The target was an MmcQ/YjbR family DNA-binding protein from Hyphomicrobiales, possibly just one domain of it: MGAHVWKVGIPGEKTSKVFAIARQDEGDETPRVTFKVSDIGYEILRDAPGCIPAPHLASRGMKWIQWRSPETLSWDALLEHIAESHALVVPGLTKAVRRSVGLLAAE

The starting design was a 79-residue minibinder: QSEDYDKYLEEVEYYNGNPVYRSKRTGIEYEINKELGMLIIIDPKKDEIYAVDVEGMSDEEVIEKYILEEEEEEEEEEQ

Structure prediction before any mutation:
Amino acid sequence: MGAHVWKVGIPGEKTSKVFAIARQDEGDETPRVTFKVSDIGYEILRDAPGCIPAPHLASRGMKWIQWRSPETLSWDALLEHIAESHALVVPGLTKAVRRSVGLLAAE
Amino acid sequence: QSEDYDKYLEEVEYYNGNPVYRSKRTGIEYEINKELGMLIIIDPKKDEIYAVDVEGMSDEEVIEKYILEEEEEEEEEEQ
């Protein structure tokens, strides 16, 4: 059993922005991983096998997905989505600022 | 049971067995998560989630320090 939160600090603030949450209860074969997605990503993943709209969050209109199995998204694809969620969460930075601090590596 | 709690907050359903409070003014929700040692802050209007490390604090300390102080400061500024 374990829980983990992926977060990024906010300059000058005591709080951090969360971009992924993982939890695996006893008896589960895989963790349940919740992450933020774009509007397009939400529409693609919300009905995909192995993913659901994030419990609690989606009912409040939030565009977050809970990955529950590798049926659609492999483990590697999940890691890519976690990285994309990180990029979405740093919305207080313009693209220019993000490039200057190295958050937007050329991909 | 504090009068300050009722003025700003309502307790909503427990999420994952943790207490969740919702701001009456903003709709922002606060989950006190003891397993993580964090206060999880959910802002639906911004589509953002925040975390504050609160390990070692009682629920009452978390509410007073990180939830009610923010609500009281906002009320004073609006007056």

The site combined target strands, carrying Val5, Lys7, Ser16, Lys17, Val18, Arg23 and Trp64, with loops carrying Lys14, His56, Leu57, Arg60 and Met62. The binder's fifth strand paired with the target's backbone, with Ile49 resting against the target's Val18, Leu57, Met62 and Trp64.

Every structure and binding outcome here came from computer prediction, and none was measured. Each candidate was built on, and compared with, the best design so far, called the template.

Once Glu29Arg and Leu36Tyr were introduced, the predicted interaction persisted almost unaltered, and the starting design remained the template. Binder position 29 exchanged its salt bridge with the target's Arg60 for a like-charge encounter, while Tyr36 extended leucine's contacts with the target's Ala3 and Val5 to Ile21. A loss and a gain may have cancelled.

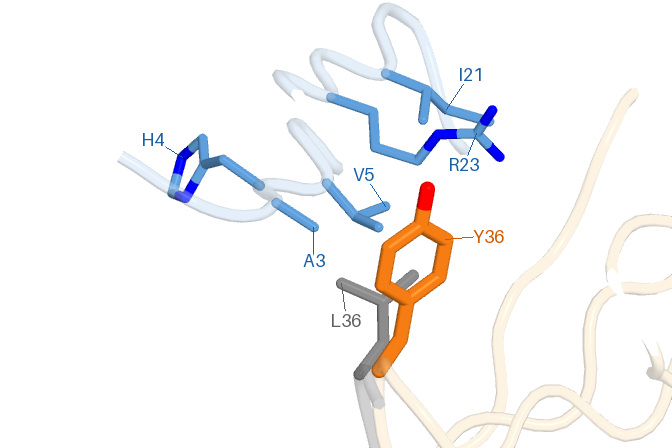
Leu36Tyr beside target Ala3, Val5 and Ile21, with the old side chain gray, the new one orange and target residues blue. These views use one predicted model apiece and draw its polar contacts as dashes; the discussion ignores those that don't recur across predictions.

When the binder took on Asn16Asp and Tyr66Glu, its predicted engagement was enhanced. Asp16 formed a salt bridge with the target's Arg23, where asparagine had found no steady partner. On the second helix, Glu66 replaced tyrosine's packing against the target's Lys14 with another salt bridge. Matching acids to these basic residues probably helped, and both mutations entered the template.

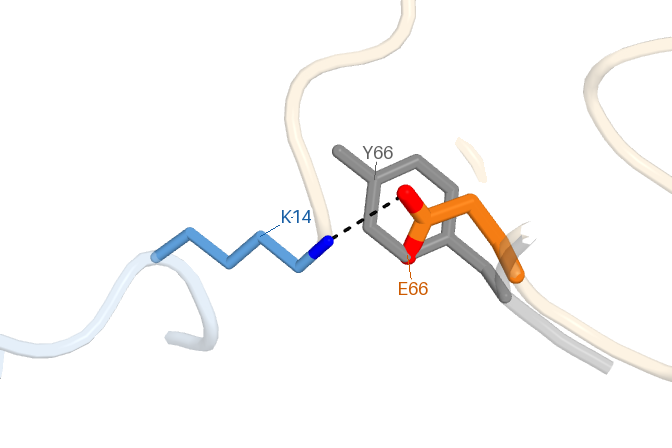
Tyr66Glu beside target Lys14.

The Tyr15Trp and Asn33Met candidate was expected to bind about as tightly as the template, which was kept. On the first strand, Trp15 gained a hydrogen bond to the target's His56 but gave up tyrosine's contact with Pro55. Met33 newly reached the target's Val5, and Asp16 paired with its Arg32. These additions brought no clear benefit.

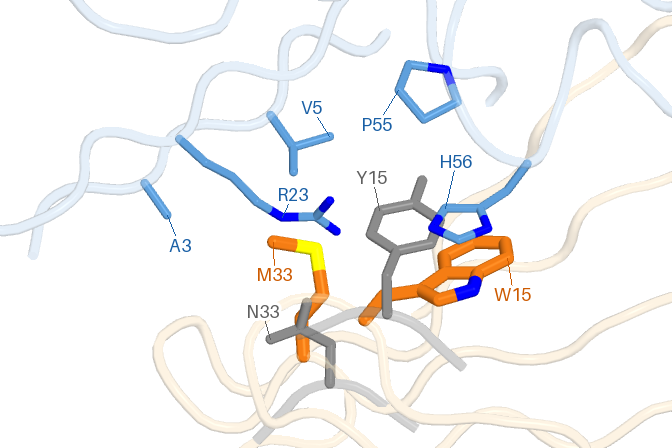
Tyr15Trp and Asn33Met with target Val5, Pro55 and His56.

What Glu29Lys and Glu31Arg did, basically, was cut predicted binding sharply, so they were dropped. The salt bridge to the target's Arg60 vanished, neither new residue found a steady partner, and the binder shifted, pulling its Leu36 off Val5 and its Pro44 off Arg60. Since arginine had been tolerated at 29, reversing two charges on the third strand may have been too much for this basic surface.

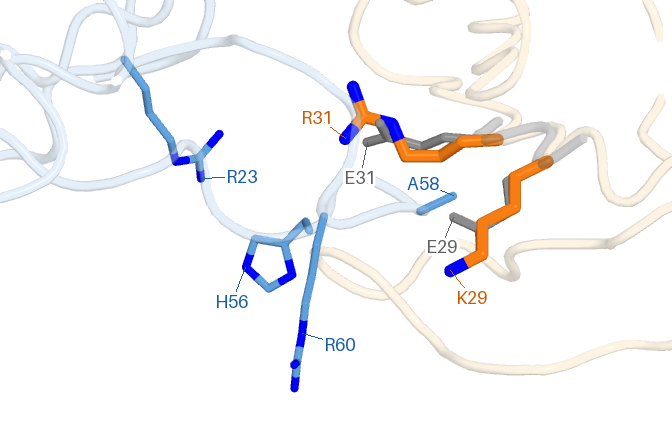
Glu29Lys and Glu31Arg with target Arg23, His56 and Arg60.

After Met38Asp and Ala51Thr, the modelled binder held on more loosely, and the template stood. Both new side chains engaged the target's Lys7, Asp38 through a salt bridge and Thr51 through a hydrogen bond. However, the target's Val5 lost its packing from both Met38 and Leu36. Polar contacts were apparently poor payment for that nonpolar cover.

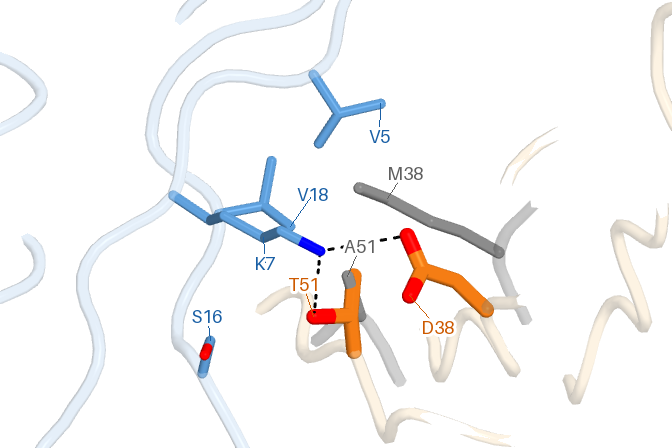
Met38Asp and Ala51Thr with target Val5, Lys7 and Ser16.

With Asp47Phe and Ile49Leu, the predicted interaction weakened drastically, and the pair was discarded. The model could no longer place the binder with confidence. Asp47 had hydrogen-bonded to the target's Lys36, Lys63 and Trp64, and Ile49 had occupied the neighboring hydrophobic patch. Phenylalanine lacks aspartate's polar side chain, and leucine branches differently from isoleucine, so either could have been responsible.

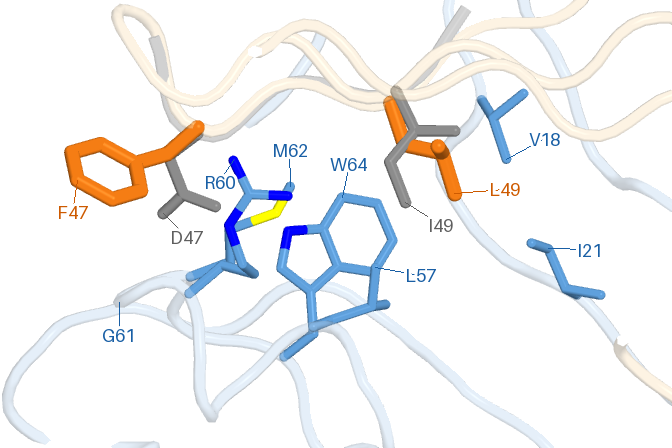
Asp47Phe and Ile49Leu, laid onto the template's pose, with target Val18, Leu57, Met62 and Trp64.

When the binder took on Ala51Phe and Val52Leu, its predicted engagement was preserved, leaving the template unchanged. Phe51 kept the backbone hydrogen bond to the target's Ser16 and reached Val5 and Lys7, but the binder's Leu36 and Met38, respectively, lost those contacts. Leu52 touched the target's Lys14 and Thr15, as valine had. The extra bulk seemed mostly to redistribute packing.

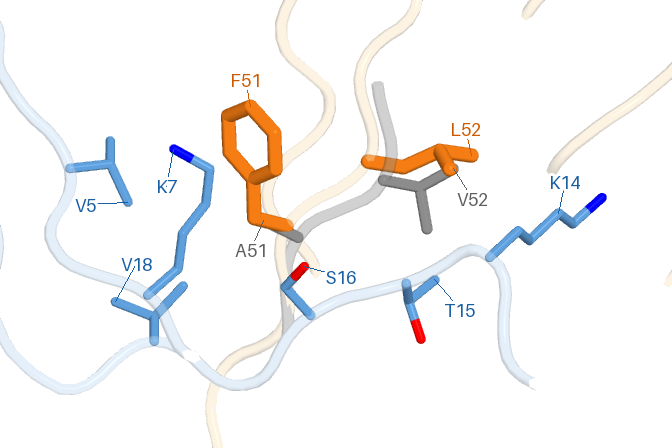
Ala51Phe and Val52Leu with target Val5, Lys7, Lys14 and Thr15.

The Gly27Asp and Pro44Trp candidate looked likely to bind as tightly as the template and did not replace it. Asp27 only grazed the target's Arg60, losing glycine's backbone hydrogen bond. In its loop, Trp44 lay against the target's Arg60 and Met62 just as proline had, so the larger ring found no new partner.

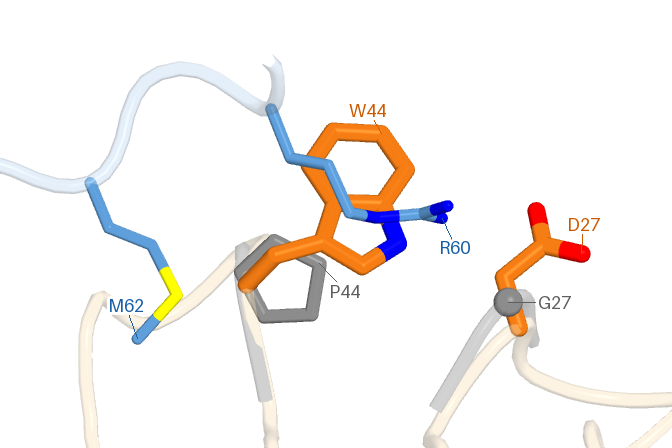
Gly27Asp and Pro44Trp with target Arg60 and Met62.

What Gly27Trp and Ile49Phe did was reduce predicted binding, and neither was kept. Trp27 lost the backbone bond to the target's Arg60, while Phe49 maintained strand pairing but no longer touched the target's Met62. The previous candidate had tolerated losing that bond, which hinted that a flat ring fitted the hydrophobic patch less well than isoleucine.

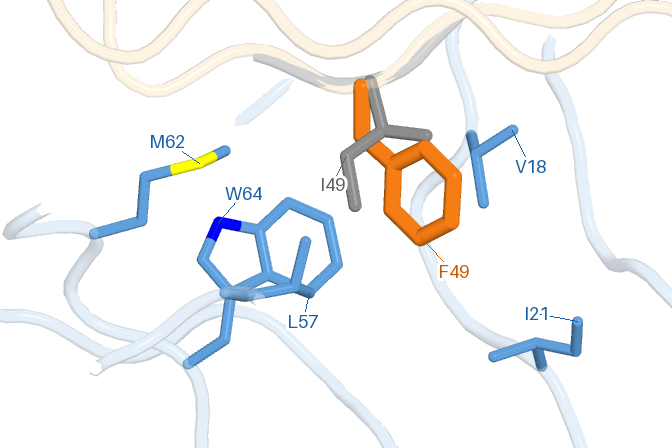
Ile49Phe with target Val18, Leu57, Met62 and Trp64.

After Tyr15His and Glu48Met, the modelled binder held on about as tightly as the template, which stayed. His15 lost tyrosine's contacts with the target's Pro55 and His56. Met48 traded a salt bridge with the target's Lys17 for packing on Lys17 and Val89, and Asp47 gained a salt bridge to its Lys36. Neither original side chain appeared indispensable.

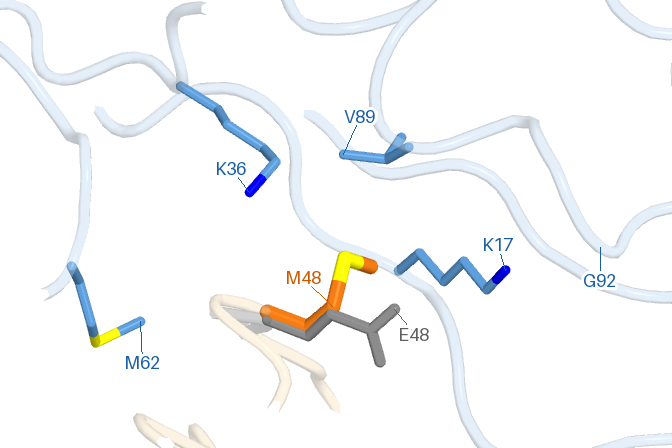
Glu48Met with target Lys17, Lys36 and Val89.

Once Glu29Asp and Asp43Pro were introduced, the predicted interaction weakened severely, and both were set aside. The binder adopted a different pose, with Asp29 away from the target's Arg60 and Pro43 against its Trp6. Asp43 had only brushed the target's Met62, but proline removes a backbone hydrogen-bond donor and may have distorted the fourth strand.

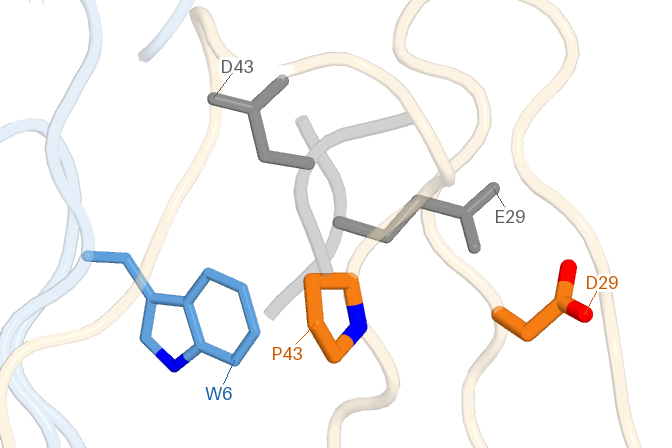
Glu29Asp and Asp43Pro, with the template laid onto the candidate's pose and target Trp6 drawn.

When the binder took on Ile42Ala and Ala51Leu, its predicted engagement was impaired, so the template was retained. Ala42 no longer reached the target's Leu57, and Ile49 lost Met62. Leu51 touched the target's Val5, Lys7 and Val18 while Leu36 and Met38 lost contacts, much as with Phe51. Because that bulk had been tolerated, trimming Ile42 was the likelier cause.

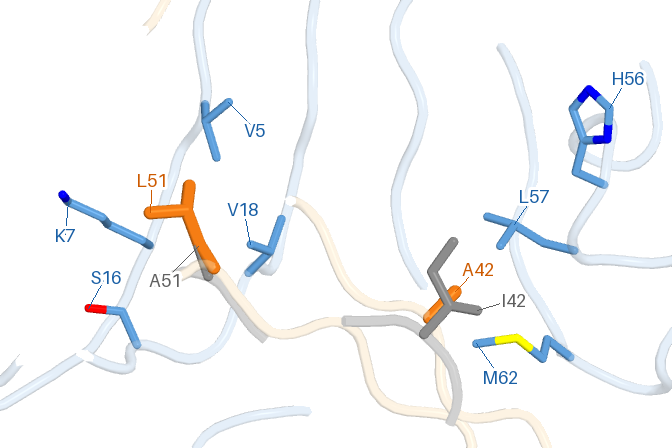
Ile42Ala and Ala51Leu with target Val5, Lys7, Leu57 and Met62.

The Tyr15Trp and Ile40Leu candidate was expected to bind more tightly, and it became the template. Trp15 again hydrogen-bonded to the target's His56. On the fourth strand, Leu40 just reached the target's Val18 and Ile21, where isoleucine had made no steady contact, and Glu13 gained a salt bridge to its Arg60. Trp15 had brought no gain alongside Met33, so Leu40 or the combination may have mattered.

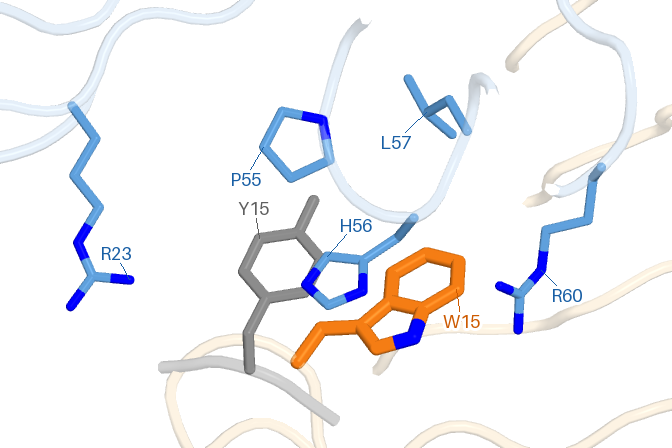
Tyr15Trp with target Pro55, His56 and Arg60.

What Asp53Gly and Glu66Asp did was lower predicted binding, and they went no further. Asp66 kept the salt bridge to the target's Lys14, and position 53 had no steady partner in either form. Tyr50 moved from the target's Thr15 to Ile10. The contacts explained little, though glycine may have loosened the fifth strand.

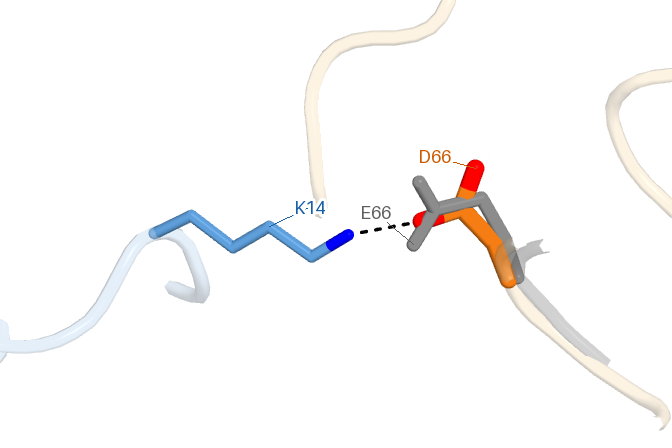
Glu66Asp beside target Lys14.

After Tyr14Glu and Tyr50Glu, the modelled binder held on more tightly, and both joined the template. Glu50 preserved tyrosine's packing against the target's Thr15 and Lys17 while adding a salt bridge to Lys17. That was the visible gain, although Glu14, without any steady contact, could have contributed through overall charge.

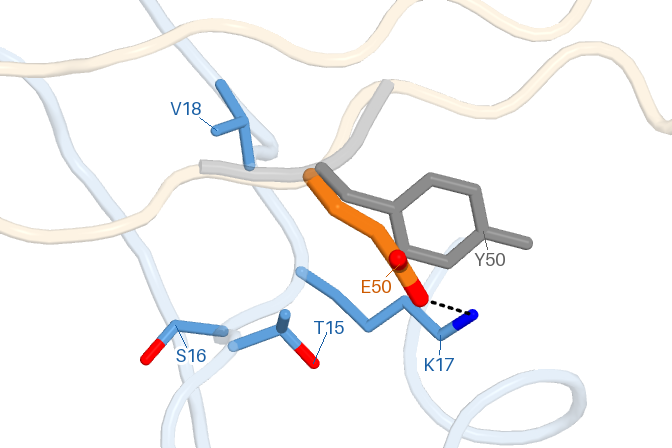
Tyr50Glu with target Thr15 and Lys17.

With Trp15His and Glu66Gln, the predicted interaction was essentially unaltered, as was the template. His15 packed against the target's His56 and hydrogen-bonded to the backbone of Pro55, while the binder's Val20 also met His56. Neutral Gln66 lost the salt bridge to the target's Lys14, suggesting that this pairing was dispensable here or was compensated.

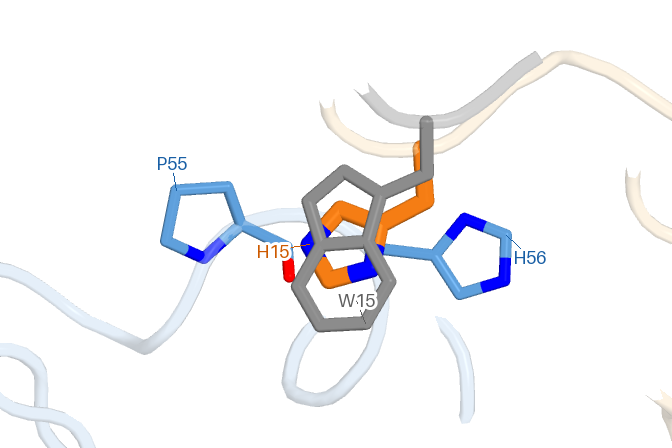
Trp15His with target Pro55 and His56.

When the binder took on Glu29Asp and Glu35Lys, its predicted engagement was preserved, and the template stood. Lys35 lost its loop's salt bridge to the target's Arg23, while Arg22 and Gly27 gained contacts with its Arg60. Asp29 still paired with Arg60, which made Asp43Pro the stronger suspect in the earlier change of pose.

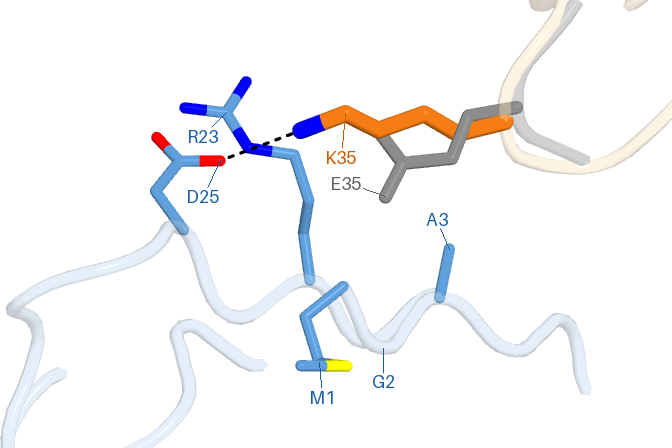
Glu35Lys with target Ala3, Arg23 and Asp25.

The best design carried Tyr14Glu, Tyr15Trp, Asn16Asp, Ile40Leu, Tyr50Glu and Tyr66Glu. It had a confidently modelled interface and was predicted to bind far better than the start: QSEDYDKYLEEVEEWDGNPVYRSKRTGIEYEINKELGMLLIIDPKKDEIEAVDVEGMSDEEVIEKEILEEEEEEEEEEQ

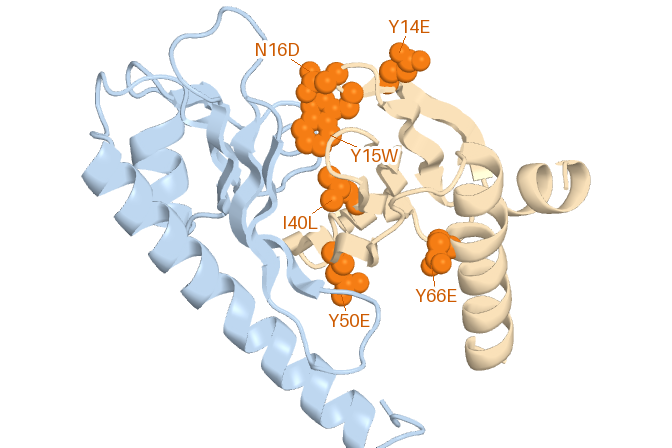
The final complex, with the target pale blue, the binder pale orange and side chains that differ from the start as orange spheres.

For this target, the predictions favored a binder strand paired through positions 49 and 51 with the target's Val18 and Ser16. Beside it, they favored isoleucines at 42 and 49 on the patch around the target's Leu57 and Met62, a hydrogen-bonding aspartate at 47 by its Trp64, and nonpolar residues at 36 and 38 over its Val5.

Around that core, they favored acids facing the target's basic residues: position 50 toward Lys17, 66 toward Lys14 and 29 toward Arg60, although individual salt bridges could be spared. Trp15 by the target's His56 was favored in company with Leu40, while extra bulk at 44, 51 or 52 offered no clear gain. Since mutations came in pairs, the warnings were tentative: avoid reshaping Ile49, shrinking Ile42, making Asp47 hydrophobic, uncovering the target's Val5, turning both 29 and 31 basic, or placing proline or glycine in the binder's interface strands.